# Side-chain replacements in a minibinder against a DUF29 domain-containing protein

The target was a DUF29 domain-containing protein from Endozoicomonas.

Target sequence: MKDLYETDYYRWVEQQKEYLTNRQFDQLDVDNLIGEIDDMGSELDTLESRLTTLLLHLLKYDYQVRILNPILPEPYNCRDWMATIDRTRIAIRKLLKKRPHLKSMLNISMNEAYPDGKLLAIKEMNRYVMKHQQLDEHSFPEICPWTFDQVMEEDWLPSSY

Starting binder sequence: GDEERRERLARLIDDFERLLERLRRLNRANNNDPELDRLLEKYEAELERIERRFRRSGGGSDEEIEEDAEILQDMIGDLFVFVFFKMFRFFRRR

Folding the sequences together gives this model.
Amino acid sequence: MKDLYETDYYRWVEQQKEYLTNRQFDQLDVDNLIGEIDDMGSELDTLESRLTTLLLHLLKYDYQVRILNPILPEPYNCRDWMATIDRTRIAIRKLLKKRPHLKSMLNISMNEAYPDGKLLAIKEMNRYVMKHQQLDEHSFPEICPWTFDQVMEEDWLPSSY
Amino acid sequence: GDEERRERLARLIDDFERLLERLRRLNRANNNDPELDRLLEKYEAELERIERRFRRSGGGSDEEIEEDAEILQDMIGDLFVFVFFKMFRFFRRR
Repeated sequence: MKDLYETDYYRWVEQQKEYLTNRQFDQLDVDNLIGEIDDMGSELDTLESRLTTLLLHLLKYDYQVRILNPILPEPYNCRDWMATIDRTRIAIRKLLKKRPHLKSMLNISMNEAYPDGKLLAIKEMNRYVMKHQQLDEHSFPEICPWTFDQVMEEDWLPSSY
Repeated sequence: GDEERRERLARLIDDFERLLERLRRLNRANNNDPELDRLLEKYEAELERIERRFRRSGGGSDEEIEEDAEILQDMIGDLFVFVFFKMFRFFRRR
């Protein structure tokens, strides 16, 4: 008999859904269901990594435009960071289109990604600023100041000014 | 026979151990969801009880072997329900 998981994935999904719903647990395809859990874990890691990159660059952009540029003779234009933001938004949208079940995890993924994004933003900005301008954990909010919908809005950039 | 029952129980123990390992890894990525963590802790205790009986006496009587196998199967199913329906809402595409 052909393996349904490999020959008709969507029929396999409906079959496993039926078994779980009706508590027919002796019929479950345990090996492939565990494989789906592995895939979800890997996809969640990818989402969090991309959100970390996105938040990192949004934080750097906000700080540069709001705090540093006003006191510079010539403001930095942030072109490379804006390009990274654009590419990262595209990658996140592609991931969510391909794996729509990740949409239930967006708030959690944002909360997981923000502390690392903040830490990296501090470290990266501190490579460019003078000693008396060094950033620390107080330079950015403790909790992510933006929602997932805000950070994913096309062409949106943080602007306090 | 008796050997088939013990083999089934052994497979269920193996399946459950693999599932627990995967869910612990998933839960770390999900900020240690306290409901999942509590469920895993409860089921790990039950697995340890079943494993001790299995190792010590081959699972016990035929009735004990079948009872333990049913408990494991229900725990495996309940964990899949939690993950696929509650945690990820995997089956709701539209």

Binding was never measured; all structures and outcomes below were computed predictions.

## Valine 81 to isoleucine and methionine 87 to leucine

For these binder replacements, the predicted verdict on binding was neutral. In the third helix, Ile81 covered target Leu20 and Phe25 as valine had, while Leu87 lost a backbone hydrogen bond to target Ser104. The starting sequence remained the working design.

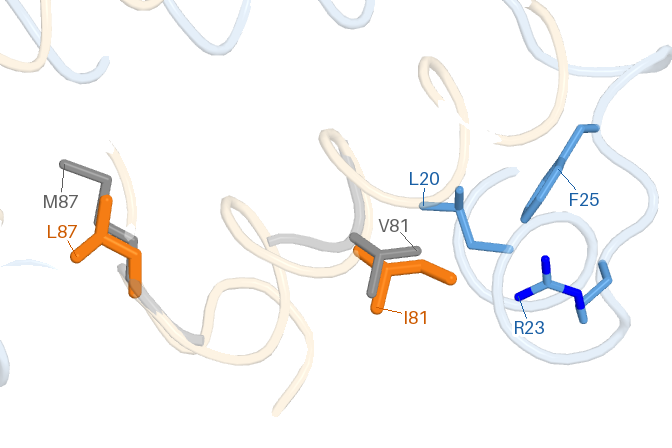
Valine 81 to isoleucine and methionine 87 to leucine, with old side chains gray, new ones orange, and target Leu20, Arg23 and Phe25 blue. Throughout, dashed lines are the polar contacts of just the one model drawn; the description keeps to bonds found in a majority of the models.

## Valine 83 to isoleucine and arginine 93 to tyrosine

Predicted affinity following these replacements was essentially unchanged. Ile83 kept valine's contact with target Ile37. In the binder's tail, Tyr93 reached target Pro100 and His101, where arginine had found no steady partner, but the working design stood.

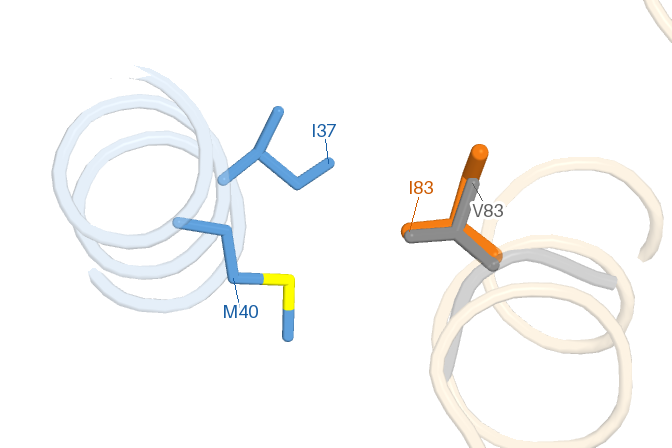
Valine 83 to isoleucine, with target Ile37 and Met40.

## Glutamine 73 to glutamate and phenylalanine 85 to methionine

This variant's modeled affinity seemed to match the working design's, and it was set aside. Glu73 stayed against target Phe25 and Asp26 but, lacking glutamine's amide donor, lost the hydrogen bond to the Asp26 backbone. Met85 touched target Thr21 instead of Leu20.

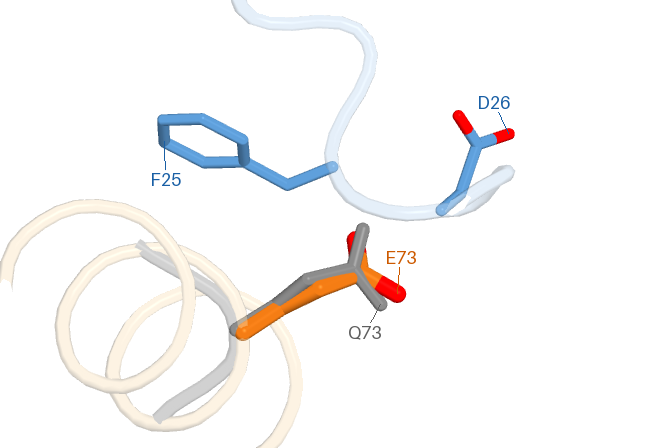
Glutamine 73 to glutamate, beside target Phe25 and Asp26.

## Arginine 22 to histidine and valine 81 to alanine

Modeling suggested that the binder retained its affinity, and neither replacement was kept. In the first helix, His22 exchanged a salt bridge with target Asp38 for a hydrogen bond. The smaller Ala81 left target Phe25 and only grazed Leu20, suggesting that this packing was dispensable.

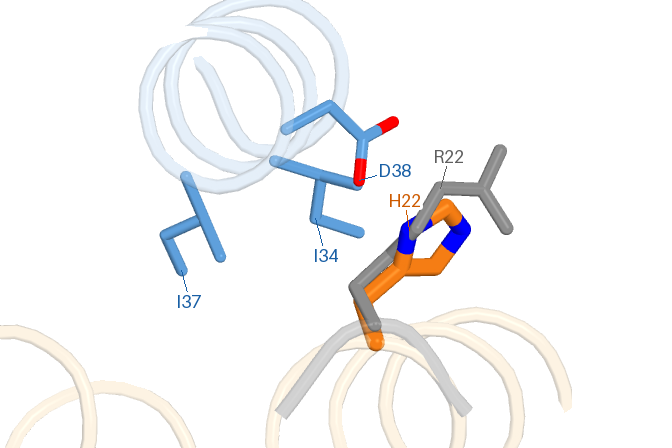
Arginine 22 to histidine, with target Ile34, Ile37 and Asp38.

## Leucine 19 to asparagine and leucine 26 to valine

Predicted binding moved sharply downward, and the variant was discarded. The binder adopted a different pose: position 19 moved from target Ile34 to Val30, and the previously peripheral position 26 met target Ile34, Ile37 and Asp38. Polar asparagine may have suited the hydrophobic surface poorly, and both new residues favor helices less than leucine.

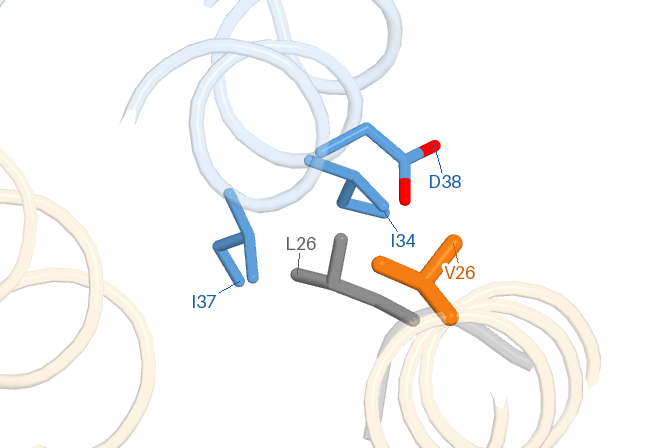
Leucine 26 to valine near target Ile34, Ile37 and Asp38, with the old binder superimposed on the new pose.

## Leucine 26 to tyrosine and asparagine 30 to lysine

For this variant, computed affinity held steady, leaving the working design in place. Both positions had only skimmed the target; now Tyr26 met target Leu44, and Lys30 formed salt bridges with target Asp45 and Glu48. Packing lost by binder Arg22 and Leu23 may have offset these gains.

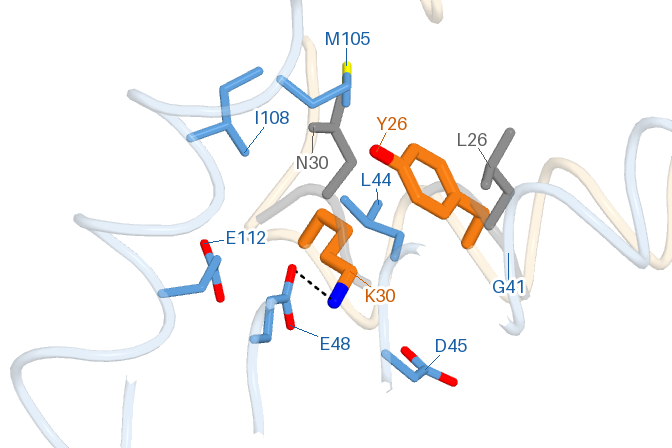
Asparagine 30 to lysine and leucine 26 to tyrosine, with target Leu44, Asp45 and Glu48.

## Phenylalanine 85 to threonine and arginine 93 to valine

The modeled verdict was neutral, and neither replacement was adopted. Thr85 gave up the ring's contact with target Leu20, and Val93, like arginine, had no lasting partner. Position 85 thus appeared not to need an aromatic residue.

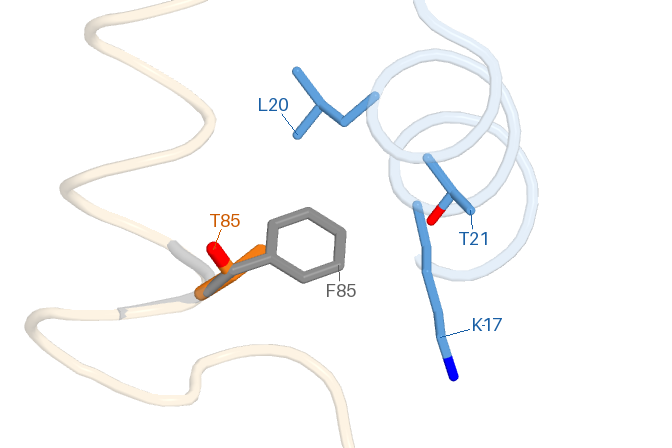
Phenylalanine 85 to threonine, near target Lys17, Leu20 and Thr21.

## Leucine 26 to tyrosine and phenylalanine 80 to tryptophan

Predicted affinity turned out far lower, and the variant was rejected. Tyr26 lay against target Gly41 and Leu44. Trp80 kept target Leu28, Leu33, Ile34 and Ile37 but lost Leu20 and Val30. Since Tyr26 had been tolerated earlier, the likelier cause was an indole too bulky for this hydrophobic site.

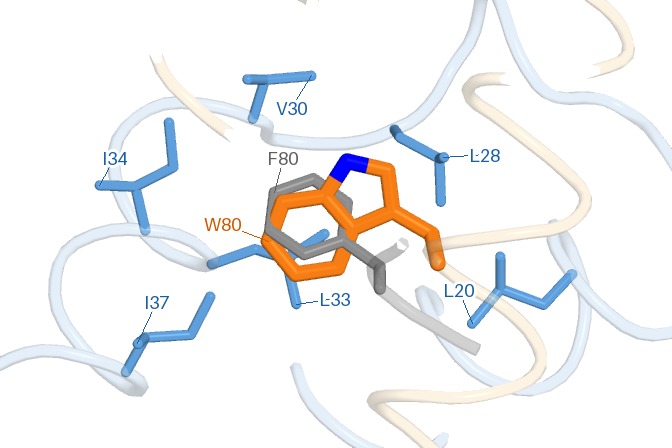
Phenylalanine 80 to tryptophan, among target Leu20, Leu28, Val30, Leu33, Ile34 and Ile37.

## Asparagine 30 to isoleucine and methionine 87 to leucine

Modeled affinity appeared higher than the working design's, and this variant succeeded it. Ile30 and Leu87 both settled against target Met105, which neither predecessor had packed against, and binder Leu26 engaged target Ile37 and Met40. Leu87 had brought no gain alongside Ile81, so the benefit probably came from hydrophobic Ile30 or from the pair together.

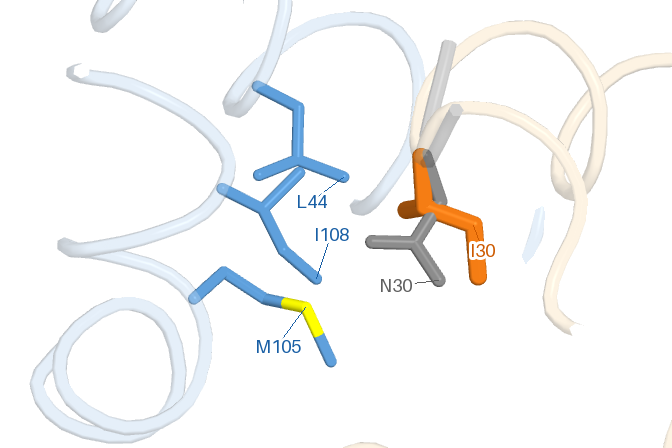
Asparagine 30 to isoleucine, with target Leu44, Met105 and Ile108.

## Asparagine 31 to phenylalanine and leucine 87 to proline

Modeling suggested that the binder lost affinity, so both replacements were dropped. In the loop after the first helix, Phe31 traded a hydrogen bond with target Glu112 for packing on Leu44 and Met105. Pro87 lost target Met105 and, lacking a backbone amide hydrogen, may have disturbed the third helix.

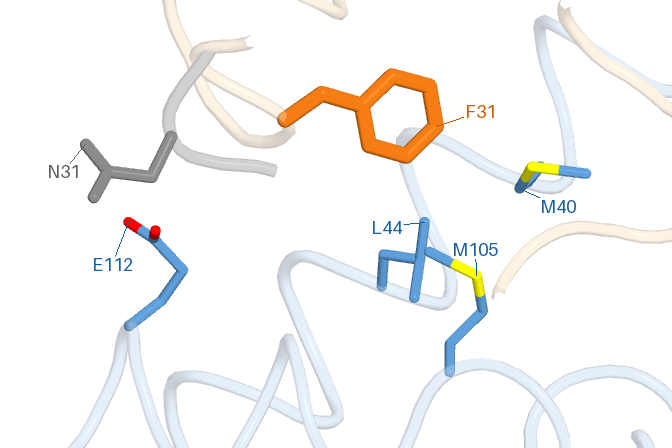
Asparagine 31 to phenylalanine, with target Met40, Leu44, Met105 and Glu112.

## Glycine 77 to methionine and phenylalanine 84 to isoleucine

The predicted direction of binding was downward, and the working design stayed. Met77 reached target Leu20, Arg23 and Phe25, where glycine had offered little. Ile84, however, surrendered the ring's packing against target Leu33, Glu36, Ile37 and Met40, a loss that plausibly outweighed the new contacts.

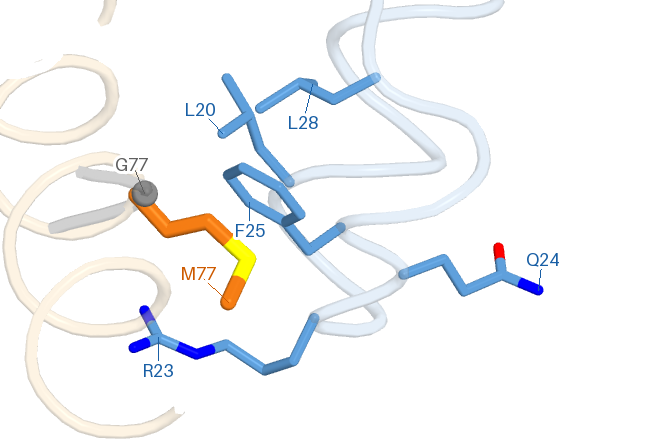
Glycine 77 to methionine, beside target Leu20, Arg23 and Phe25.

## Asparagine 31 to glutamine and phenylalanine 84 to tryptophan

For this variant, computed affinity declined, and it was not retained. Gln31 preserved the hydrogen bond to target Glu112, and Trp84 met the same residues as phenylalanine. Binder Phe90 lost target Met40, but the contacts did not clearly explain the decline.

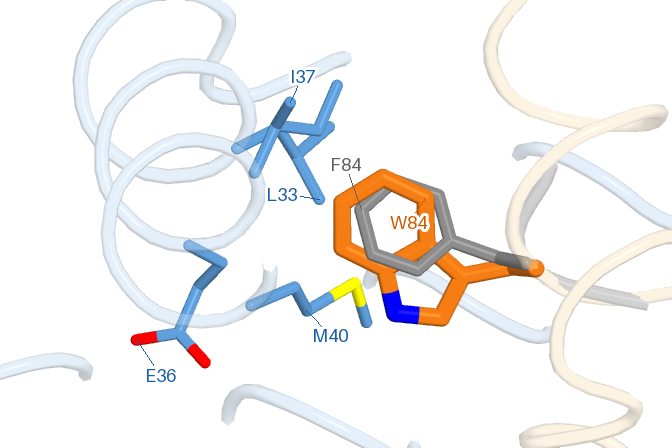
Phenylalanine 84 to tryptophan, with target Leu33, Glu36, Ile37 and Met40.

## Isoleucine 76 to valine and phenylalanine 88 to leucine

The predicted verdict on binding was unfavorable, and the pair was abandoned. Val76, like isoleucine, only brushed target Val30. Leu88 kept target Met40 but lost Leu44, His101, Met105 and a backbone hydrogen bond to Ser104, suggesting that leucine was too small to span this patch.

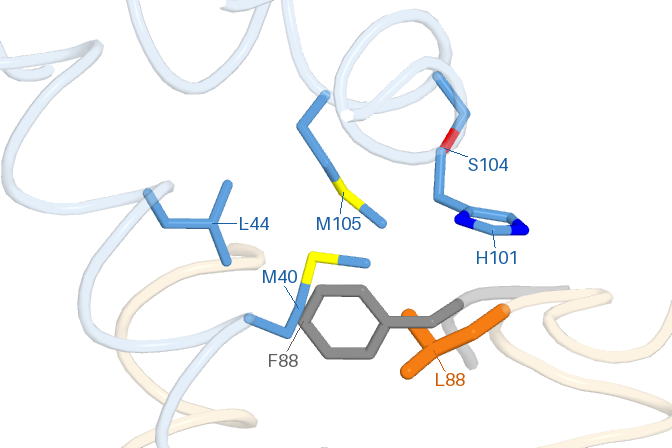
Phenylalanine 88 to leucine, with target Met40, Leu44, His101, Ser104 and Met105.

## Aspartate 78 to phenylalanine and phenylalanine 80 to glutamine

Computed affinity following these replacements was much lower, and neither was kept. No reliable pose emerged, so new contacts could not be assigned. The variant removed Asp78's salt bridge with target Arg23 and made the extensively packed position 80 polar; either could have contributed.

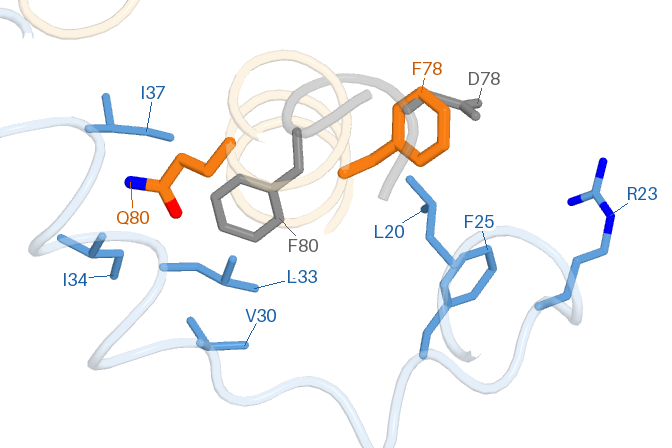
Phenylalanine 80 to glutamine and aspartate 78 to phenylalanine, with target Leu20, Arg23, Leu33 and Ile37.

## Arginine 22 to histidine and asparagine 31 to lysine

Predicted affinity seemed about equal to that of the working design, which was retained. His22 again hydrogen-bonded to target Asp38 in place of the salt bridge. Lys31 touched target Glu112 without asparagine's hydrogen bond, so neither original interaction appeared essential.

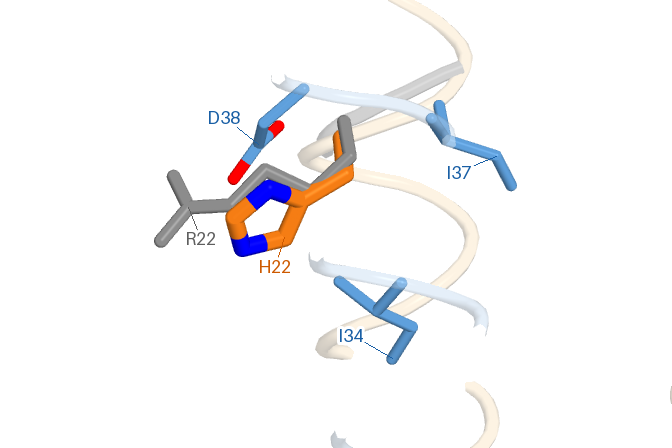
Arginine 22 to histidine, beside target Ile34, Ile37 and Asp38.

## Alanine 29 to valine and asparagine 31 to phenylalanine

Modeling suggested a large loss of affinity, and the variant was discarded. The pose shifted: position 29 grazed target Ile108 instead of Asp45, Phe31 found no steady partner, and binder Phe80 lost target Leu28 and Val30. Both variants containing Phe31 fared poorly, although its effect was never isolated.

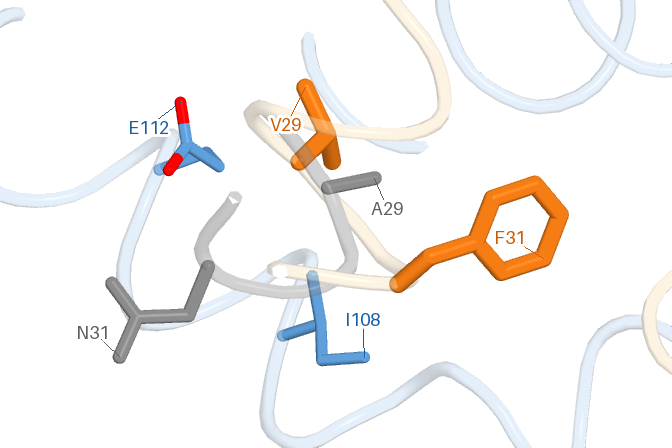
Alanine 29 to valine and asparagine 31 to phenylalanine near target Ile108 and Glu112, with the old binder superimposed on the new pose.

## Alanine 29 to leucine and glycine 77 to alanine

Predicted binding moved in neither direction, and the working design stood. Both larger side chains gained packing, Leu29 on target Gly41 and Ala77 on target Phe25. Losses elsewhere, including binder Asp78's salt bridge with target Arg23, may have canceled any benefit.

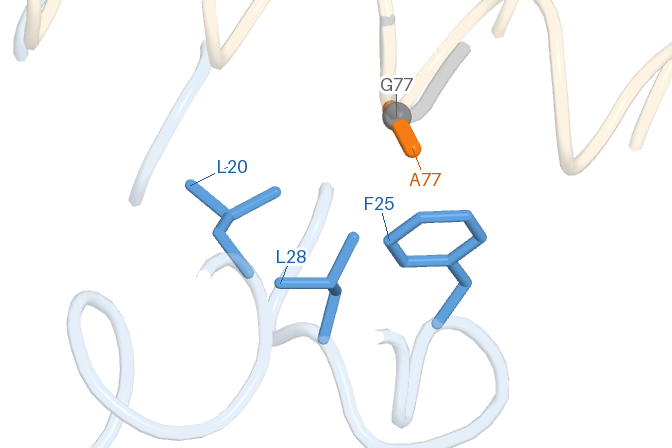
Glycine 77 to alanine, with target Leu20, Phe25 and Leu28.

## Alanine 29 to lysine and aspartate 74 to asparagine

For this variant, predicted affinity improved, and it became the working design. Lys29 packed on target Gly41, as leucine had, and added a salt bridge to target Asp45, which alanine had scarcely reached. Asn74, like aspartate, only skimmed target Arg23 and Phe25. The salt bridge was a plausible explanation, though the replacements were not tested separately.

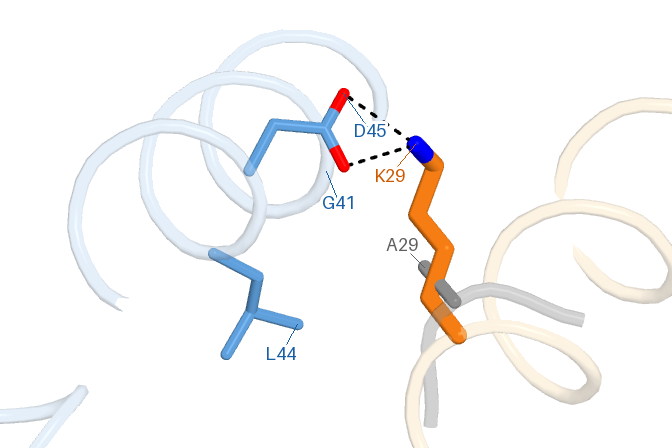
Alanine 29 to lysine, with target Gly41, Leu44 and Asp45.

## The final design and the target's preferences

The best design overall combined alanine 29 to lysine, asparagine 30 to isoleucine, aspartate 74 to asparagine and methionine 87 to leucine. It was predicted to bind better than the starting design, with a confidently modeled interface.

Final binder sequence: GDEERRERLARLIDDFERLLERLRRLNRKINNDPELDRLLEKYEAELERIERRFRRSGGGSDEEIEEDAEILQNMIGDLFVFVFFKLFRFFRRR

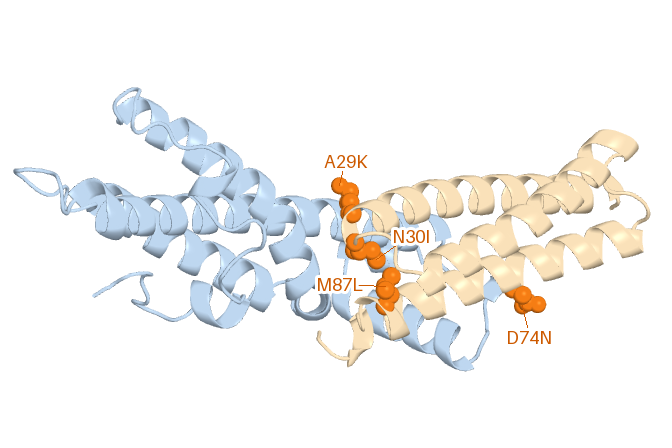
The final complex, with the target pale blue, the binder pale orange and the replaced side chains as orange spheres.

The predictions favored a hydrophobic core of phenylalanines at binder positions 80, 84 and 88, covering the target from Leu20 through Ile37 to Met40 and Met105. Binder Leu19, Leu23 and Leu26 flanked this core, and Phe90 and Phe91 extended it to target Val13. The favored additions were aliphatic side chains at binder positions 30 and 87 against target Met105, and lysine at 29 opposite target Asp45. Binder positions 22, 73, 81, 83, 85 and 93 tolerated the alternatives tried.

With the caveat that replacements came in pairs, the predictions argued against resizing the core phenylalanines, placing polar residues at 19 or 80, and introducing proline at 87 or phenylalanine at 31. They favored extending the edges of the interface while preserving its aromatic center.